User: The target is the lysozyme inhibitor LprI-like N-terminal domain-containing protein from Bradyrhizobium.

Target sequence: MRKPTAKETAAIRDCAARNADDLDAGERQCLFDLVVDPCANSKSSDAGKAVVVECYLVENSIWDALLNENYKSLLETVDDGQTAKARAMQRAWSAYRDTTCQFYDDKIQGSMSVTMHAACVTRESAQRAMPLKFFSRL

Starting minibinder: METLEEVAERLKEALRKYFKDSPELEELVGLVEAVVEELSAEAASRAKKVLIEAVRKLDKGNQPDGYYTAWLFLKFVREAQKAGVKIDLFGSN

Structure prediction before any mutation:
């Protein structure tokens, strides 16, 4: 998998920051439109032959980095009891993501399931990154 | 002068071609049809424009495959959801 470009990374991070106070708007504005869709629409010979799945994985890597940063920031703002609950919450989220996104492989056959699984993981990472930021600001 | 209906027919043809043996094929086709019915009642929308442009680009040298068809279907659904169409794609909306 290729690394995201600085432009791709900045686009996602800037969009997430602009929408930090409205989780629904953040998902609508920041998910897929800025990285996946331009990547999937690329006409370069390598990008045109690249599996669209890689476009999702590149965007996911940006959201994954952001969610882990926001989780670390959250842990720095909480007491010992809250730390335990935040860790339990994150473990529950990881289990939810893994089982939910695997369900596409179990229900749908072929290349559709591979694409849907990658899209699922990317969406879940984005949906997690933004609430973790809200929690750290409370 | 491609319409949302013409684009949707091409998407359904691609779904039938690449997922003809998928047990979920008719559900995916049905979602495309439901979106067309709902969006056809609205004035010009971003979803119509985006989908028409994406399909037009396919004609200019990109050959669809199953992975690209999946992306196009997911984008079609997502743009419909942004436009307010209620869609329950496998319980994740």
């Amino acid at each position: 998998m290729r690394k995201p470009t600085a432009k791709e990374t900045a686009a996602i991070r800037d969009c997430a920051a602009r929408n930090a106070d409205d989780l629904d708007a953040g998902e609508r504005q920041c998910l897929f439109d800025l990285v996946v869709d331009p990547c999937a629409n690329s006409k370069s010979s390598d990008a045109g032959k690249a599996v669209v799945v890689e476009c999702y994985l590149v965007e996911n890597s940006i959201w994954d980095a952001l969610l882990n940063e926001n989780y670390k920031s959250l842990l720095e703002t909480v007491d010992d009891g809250q730390t335990a609950k935040a860790r339990a919450m994150q473990r529950a989220w990881s289990a939810y993501r893994d089982t939910t996104c695997q369900f596409y492989d179990d229900k749908i056959q072929g290349s559709m399931s591979v694409t849907m699984h990658a899209a699922c993981v990317t969406r879940e990472s984005a949906q997690r990154a933004m609430p973790l930021k809200f929690f750290s600001r409370l | 002068m491609e319409t949302l209906e013409e684009v949707a027919e091409r998407l359904k043809e691609a779904l039938r071609k690449y997922f003809k043996d998928s047990p979920e094929l008719e559900e995916l086709v049905g979602l495309v049809e439901a979106v067309v019915e709902e969006l056809s009642a609205e004035a010009a929308s971003r979803a119509k424009k985006v989908l028409i442009e994406a399909v037009r680009k396919l004609d200019k040298g990109n050959q669809p495959d199953g992975y690209y068809t999946a992306w196009l279907f997911l984008k079609f659904v997502r743009e419909a959801q942004k436009a307010g169409v209620k869609i329950d794609l496998f319980g994740s909306n």

All structures and binding outcomes here are computed from models of the target with its binder, not measured.

The first round is A70G. The binder's A70, in helix 4, rests against target M112 and T115. Is predicted binding stronger or weaker?

Reply: Weaker. G70 only grazes those residues, and new contacts elsewhere do not compensate. The alanine methyl probably fills a small space there, and glycine may also make the helix less stable.

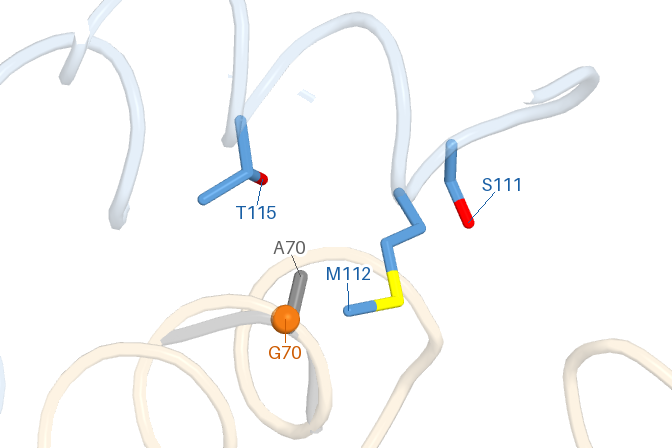
A70G near target S111, M112 and T115, with the old side chain gray, the new one orange and target residues blue. In every panel, a dashed line is a polar contact in that particular model; the discussion ignores those that don't recur across predictions.

User: Next come L28F and R78K. In helix 2, L28 touches target M112. In helix 4, R78 lies against target L31 and F32 and hydrogen-bonds to the backbone of E27, R28 and L31. Does the variant hold on more tightly?

Reply: Seemingly not; its predicted grip loosens greatly, and no reliable pose emerges. Lysine may fail to reproduce arginine's hydrogen bonds, or phenylalanine may crowd target M112, but the effects cannot be separated.

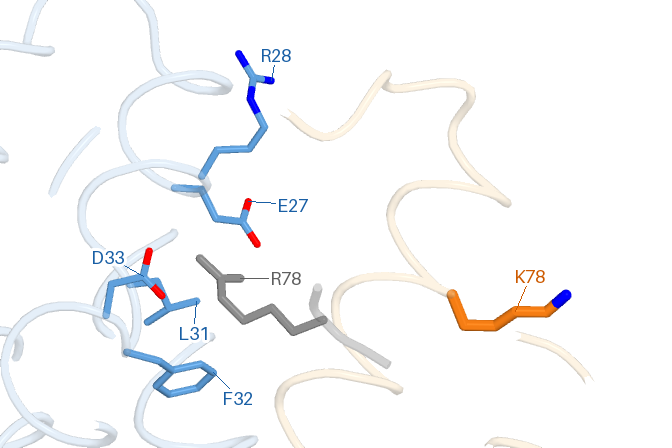
R78K laid onto the earlier pose, with target E27, R28, L31, F32 and D33.

User: K75, in binder helix 4, forms a salt bridge with target D37. Is K75E good or bad for binding?

Reply: Very bad, by prediction, with no dependable placement of the binder. The substitution puts a negative charge near target D33 and D37, likely turning attraction into repulsion.

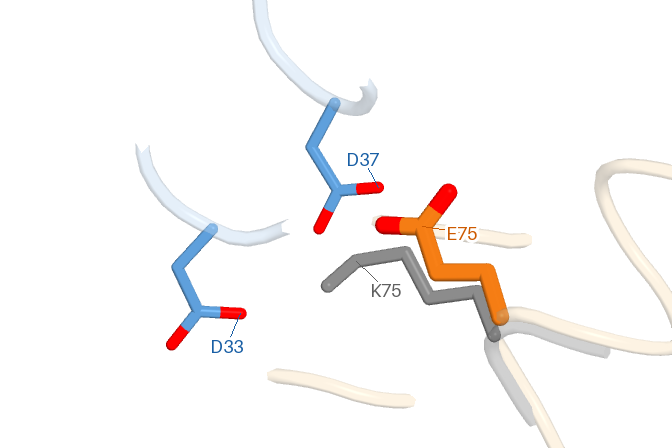
K75E laid onto the earlier pose, with target D33 and D37.

User: Can F19W, L74D and R78N together be regarded as beneficial? F19 in helix 1 touches target M112, L74 in helix 4 meets target T115 and M116, and R78 holds the target backbone around L31.

Reply: No, they are predicted to be highly detrimental, and the pose is uncertain. Asparagine may be too short to replace arginine, aspartate costly to bury, or tryptophan too bulky. None can be blamed individually.

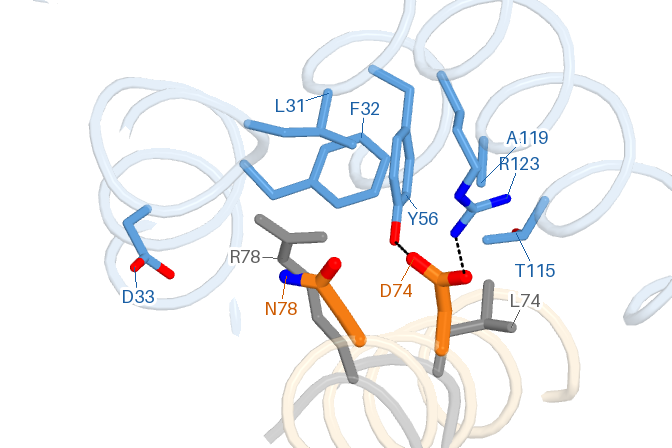
R78N and L74D, with target L31, F32, D33, Y56, T115, A119 and R123.

User: Is the combination R46M, K75W and S92A neutral? R46 in helix 3 and S92 in a loop have no lasting target contact, while K75 pairs with target D37.

Reply: No, expected binding falls sharply, and the complex cannot be modelled with confidence. Losing the charge at binder position 75 is the likeliest cause, given K75E, though this round does not isolate it.

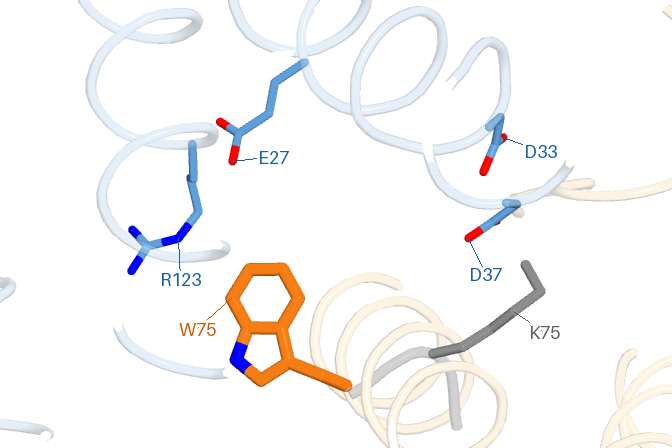
K75W laid onto the earlier pose, with target E27, D33, D37 and R123.

User: K75R replaces that same partner of target D37. Stronger or weaker?

Reply: Neither; predicted binding is about equal, so the starting design remains the incumbent. R75 keeps the salt bridge, and binder F19 picks up target S111. Set beside glutamate and tryptophan, this suggests that positive charge matters more here than exact shape.

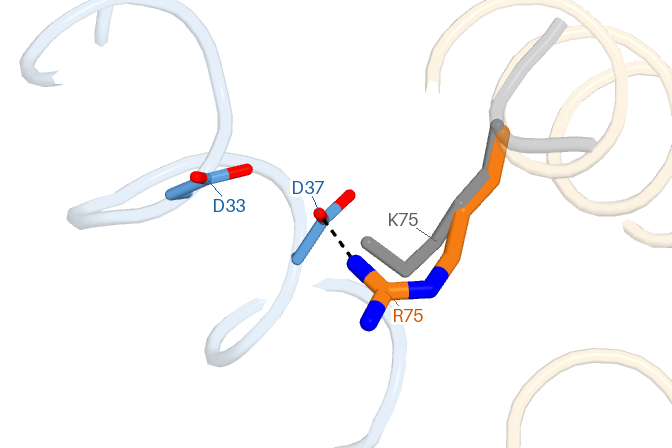
K75R, with target D33 and D37.

User: Now K60R with K82E. K60 in helix 3 has no stable target contact. K82 in helix 4 touches target R28 and forms a salt bridge with D33. Is the hold any tighter?

Reply: Seemingly not; the computed hold is much looser, with no trustworthy pose. K60R preserves charge, so suspicion falls on K82E, which would confront target D33 with another acid. That remains an inference, since both change together.

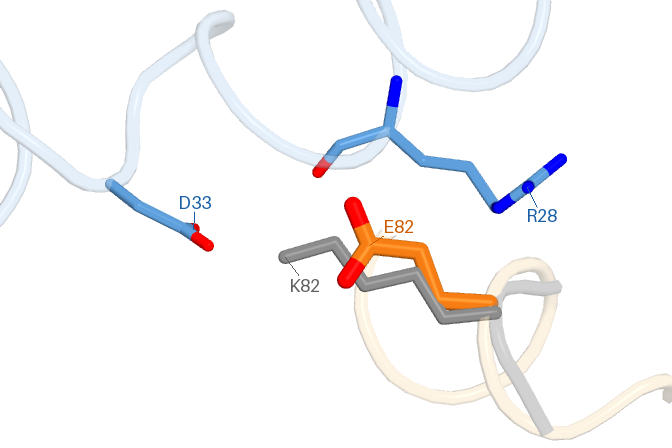
K82E laid onto the earlier pose, with target R28 and D33.

User: S22N and P23K alter binder loop residues that make no persistent target contact. Good or bad?

Reply: Bad, in the prediction. Neither new residue engages the target, although binder G66, Y67 and T69 gain contacts with target S111, T115 and M112, respectively. The contacts do not explain the decline.

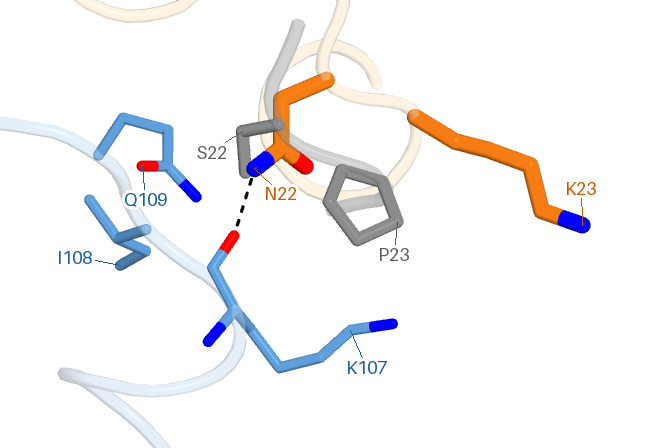
S22N and P23K, with the old binder laid onto the new pose near target K107, I108 and Q109.

User: Can E24A with W71Y be considered beneficial? E24 in helix 2 forms a salt bridge with target K107 and touches I108. W71 in helix 4 sits against target D37, A40, V52 and Y56, hydrogen-bonding to D37.

Reply: Yes, the pair is predicted to help, and both enter the incumbent. Y71 keeps the tryptophan's contacts, reaches target V36 and adds a hydrogen bond to N41. A24 loses the salt bridge but still touches target I108, whose backbone now bonds to binder S22. Tyrosine may suit this partly polar, partly hydrophobic site better, though either substitution could be responsible.

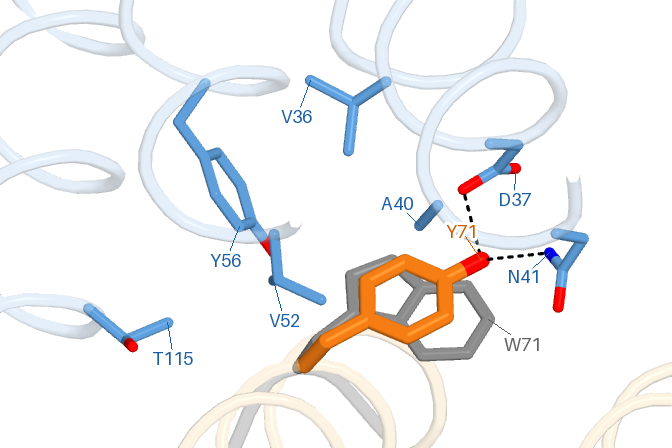
W71Y, with target V36, D37, A40, N41, V52, Y56 and T115.

User: G61, in binder helix 3, has no regular contact with the target. Is G61E neutral?

Reply: No, it improves modelled binding and is carried forward. E61 merely brushes target S111, but the pose shifts: binder Y18 and L51 meet target M112, while binder S22 and P23 lose their contacts. The benefit looks indirect, perhaps because replacing glycine steadies the helix.

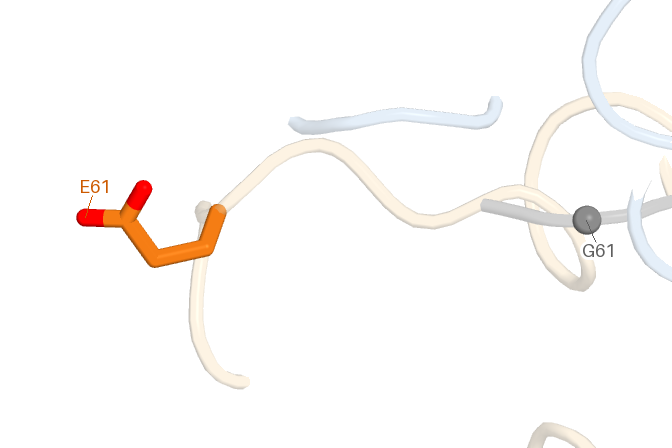
G61E, with the old binder laid onto the new pose and no target residue close enough to draw.

User: In this incumbent, L74 leans on target M116. Does L74E make binding stronger or weaker?

Reply: Weaker, as predicted from a shifted pose. E74 contacts target F32, hydrogen-bonds to Y56 and forms a salt bridge with R123, but binder Y18 and L51 leave target M112. In this setting, the new polar contacts may not repay the lost packing and the cost of partly burying a charge.

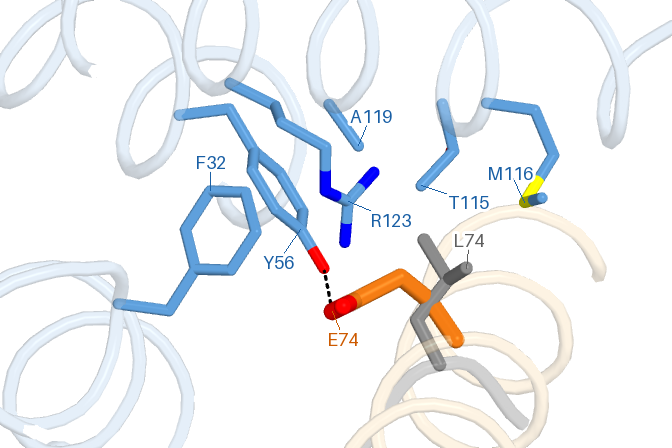
L74E, with target F32, Y56, T115, M116, A119 and R123.

User: The next round combines Y68F, T69I and L74E in helix 4. Y68 touches target K49 and V52, T69 touches target M112, and L74 touches target M116. Does this variant grip more tightly?

Reply: Seemingly yes, by prediction, and all three join the incumbent. F68 keeps the tyrosine's partners, I69 has no steady partner, and E74 meets target F32 and hydrogen-bonds to Y56. Binder helix 3 gains contacts: I52 with target M112, R56 with the target's I108 backbone, and D59 with target S111. Since L74E alone hurts, one or both companions evidently change the balance, possibly by letting helix 3 settle against the target.

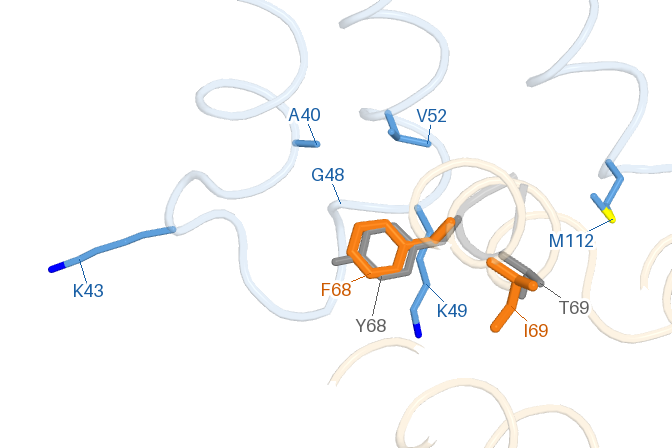
Y68F and T69I, with target A40, K43, G48, K49, V52 and M112.

User: Good or bad: D65S with Y67F, both in helix 4? D65 forms a salt bridge with target K49. Y67 nestles among target K49, A50, V53, S111 and V114, and its backbone hydrogen-bonds to T115.

Reply: Very bad for predicted binding. S65 trades the salt bridge for a hydrogen bond to the target's G48 backbone. F67 keeps the packing but loses the backbone bond, and the pose moves, costing binder L51 and I52 contacts. The missing charge, the missing hydroxyl or both may help position the binder.

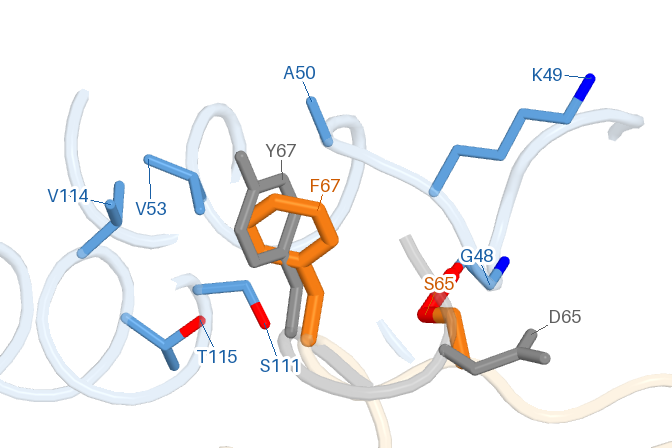
Y67F and D65S, with target G48, K49, A50, V53, S111, V114 and T115.

User: Are V55T, D65Q and G66L beneficial together? V55 in helix 3 rests on target M112, D65 pairs with target K49, and G66 in helix 4 skims target S111 and M112.

Reply: No, the computed effect is detrimental. T55 still touches target M112 and L66 meets target S111, but Q65 loses the salt bridge. Binder I52, E74 and L89 also lose packing. The lost charge pair is a plausible cause shared with the previous round, although threonine's polarity or leucine's bulk could contribute.

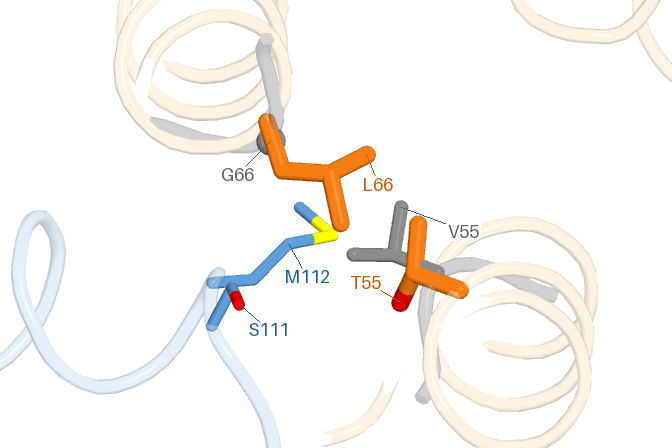
G66L and V55T, with target S111 and M112.

User: Y18, in binder helix 1, only just reaches target S111. Is Y18I neutral?

Reply: No, it is predicted to be strongly detrimental. I18 makes no lasting contact, and the binder repositions: its F19, S22 and P23 gain contacts while R10, L51 and I52 lose some. Y18's faint contact does not explain so large a drop, so the ring may instead support the binder's own fold.

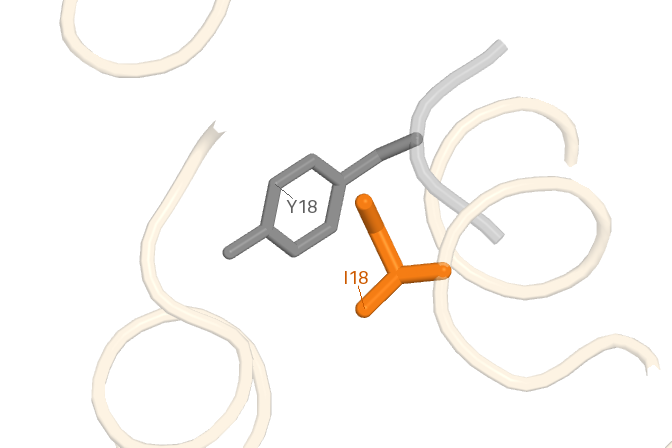
Y18I, with the old binder laid onto the new pose and no target residue close enough to draw.

User: D59, in binder helix 3, lies against target G110 and S111, hydrogen-bonding to the serine's side chain and backbone. Stronger or weaker with D59T?

Reply: Far weaker, in the model. T59 touches target S111 and M112 but hydrogen-bonds only backbone to backbone with S111, and binder L51 and I52 lose their packing. The carboxylate probably anchors helix 3 in a way threonine cannot.

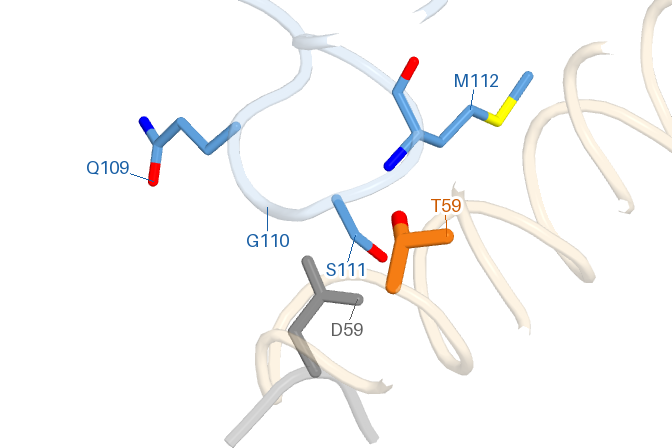
D59T, with target Q109, G110, S111 and M112.

User: Do Y67E, R78N and F90V tighten the hold? Y67 fills the site around target V53 and V114. R78 now touches target F32 and forms salt bridges with D33 and D37. F90, in a loop, contacts target Y104, M116, A119, C120 and R123.

Reply: Seemingly not; the expected hold is far looser. In a shifted pose, E67 touches only target V52, N78 keeps target F32 without the salt bridges, and V90 has no stable contact. Losing aromatic packing and charge pairing probably both matter, in unknown shares.

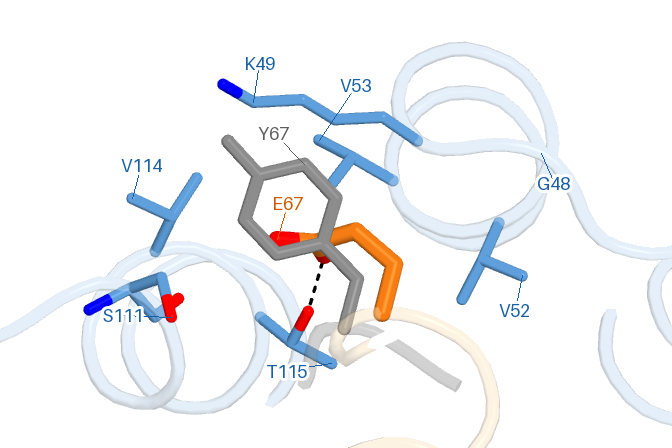
Y67E, with target G48, K49, V52, V53, S111, V114 and T115.

User: Which design is best overall, and what does this target want from a binder?

Reply: The best carries E24A, G61E, Y68F, T69I, W71Y and L74E. It is predicted to bind far better than the start, with a confidently modelled interface.

Final sequence: METLEEVAERLKEALRKYFKDSPALEELVGLVEAVVEELSAEAASRAKKVLIEAVRKLDKENQPDGYFIAYLFEKFVREAQKAGVKIDLFGSN

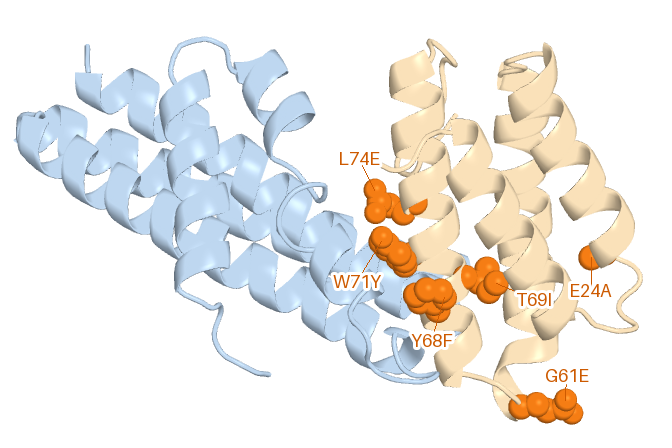
The whole final complex, with the target pale blue, the binder pale orange and side chains that differ from the start as orange spheres.

The predictions favor aromatic residues on binder helix 4, with Y67, F68 and Y71 covering the target surface around V52, V53 and Y56. Farther along, they favor positive charges at binder positions 75, 78 and 82, facing target D33 and D37. The evidence is clearest at 75, where lysine and arginine serve about equally. Binder D65 complements target K49, and A70 fits against target M112 and T115.

On binder helix 3, the favored arrangement has hydrophobic L51, I52 and V55 around target M112, D59 hydrogen-bonding to target S111, and glutamate in place of glycine at 61. The binder's loop residues L89 and F90 cover target M116.

The predictions argue against an acid at binder position 75, glycine at 70, threonine at 59 and isoleucine at 18. Less directly, they discourage replacing binder D65, Y67, R78, K82 or F90. Glutamate at 74 is disfavored alone and appears in a better design only alongside Y68F and T69I, so a new polar contact is best judged together with the packing around it.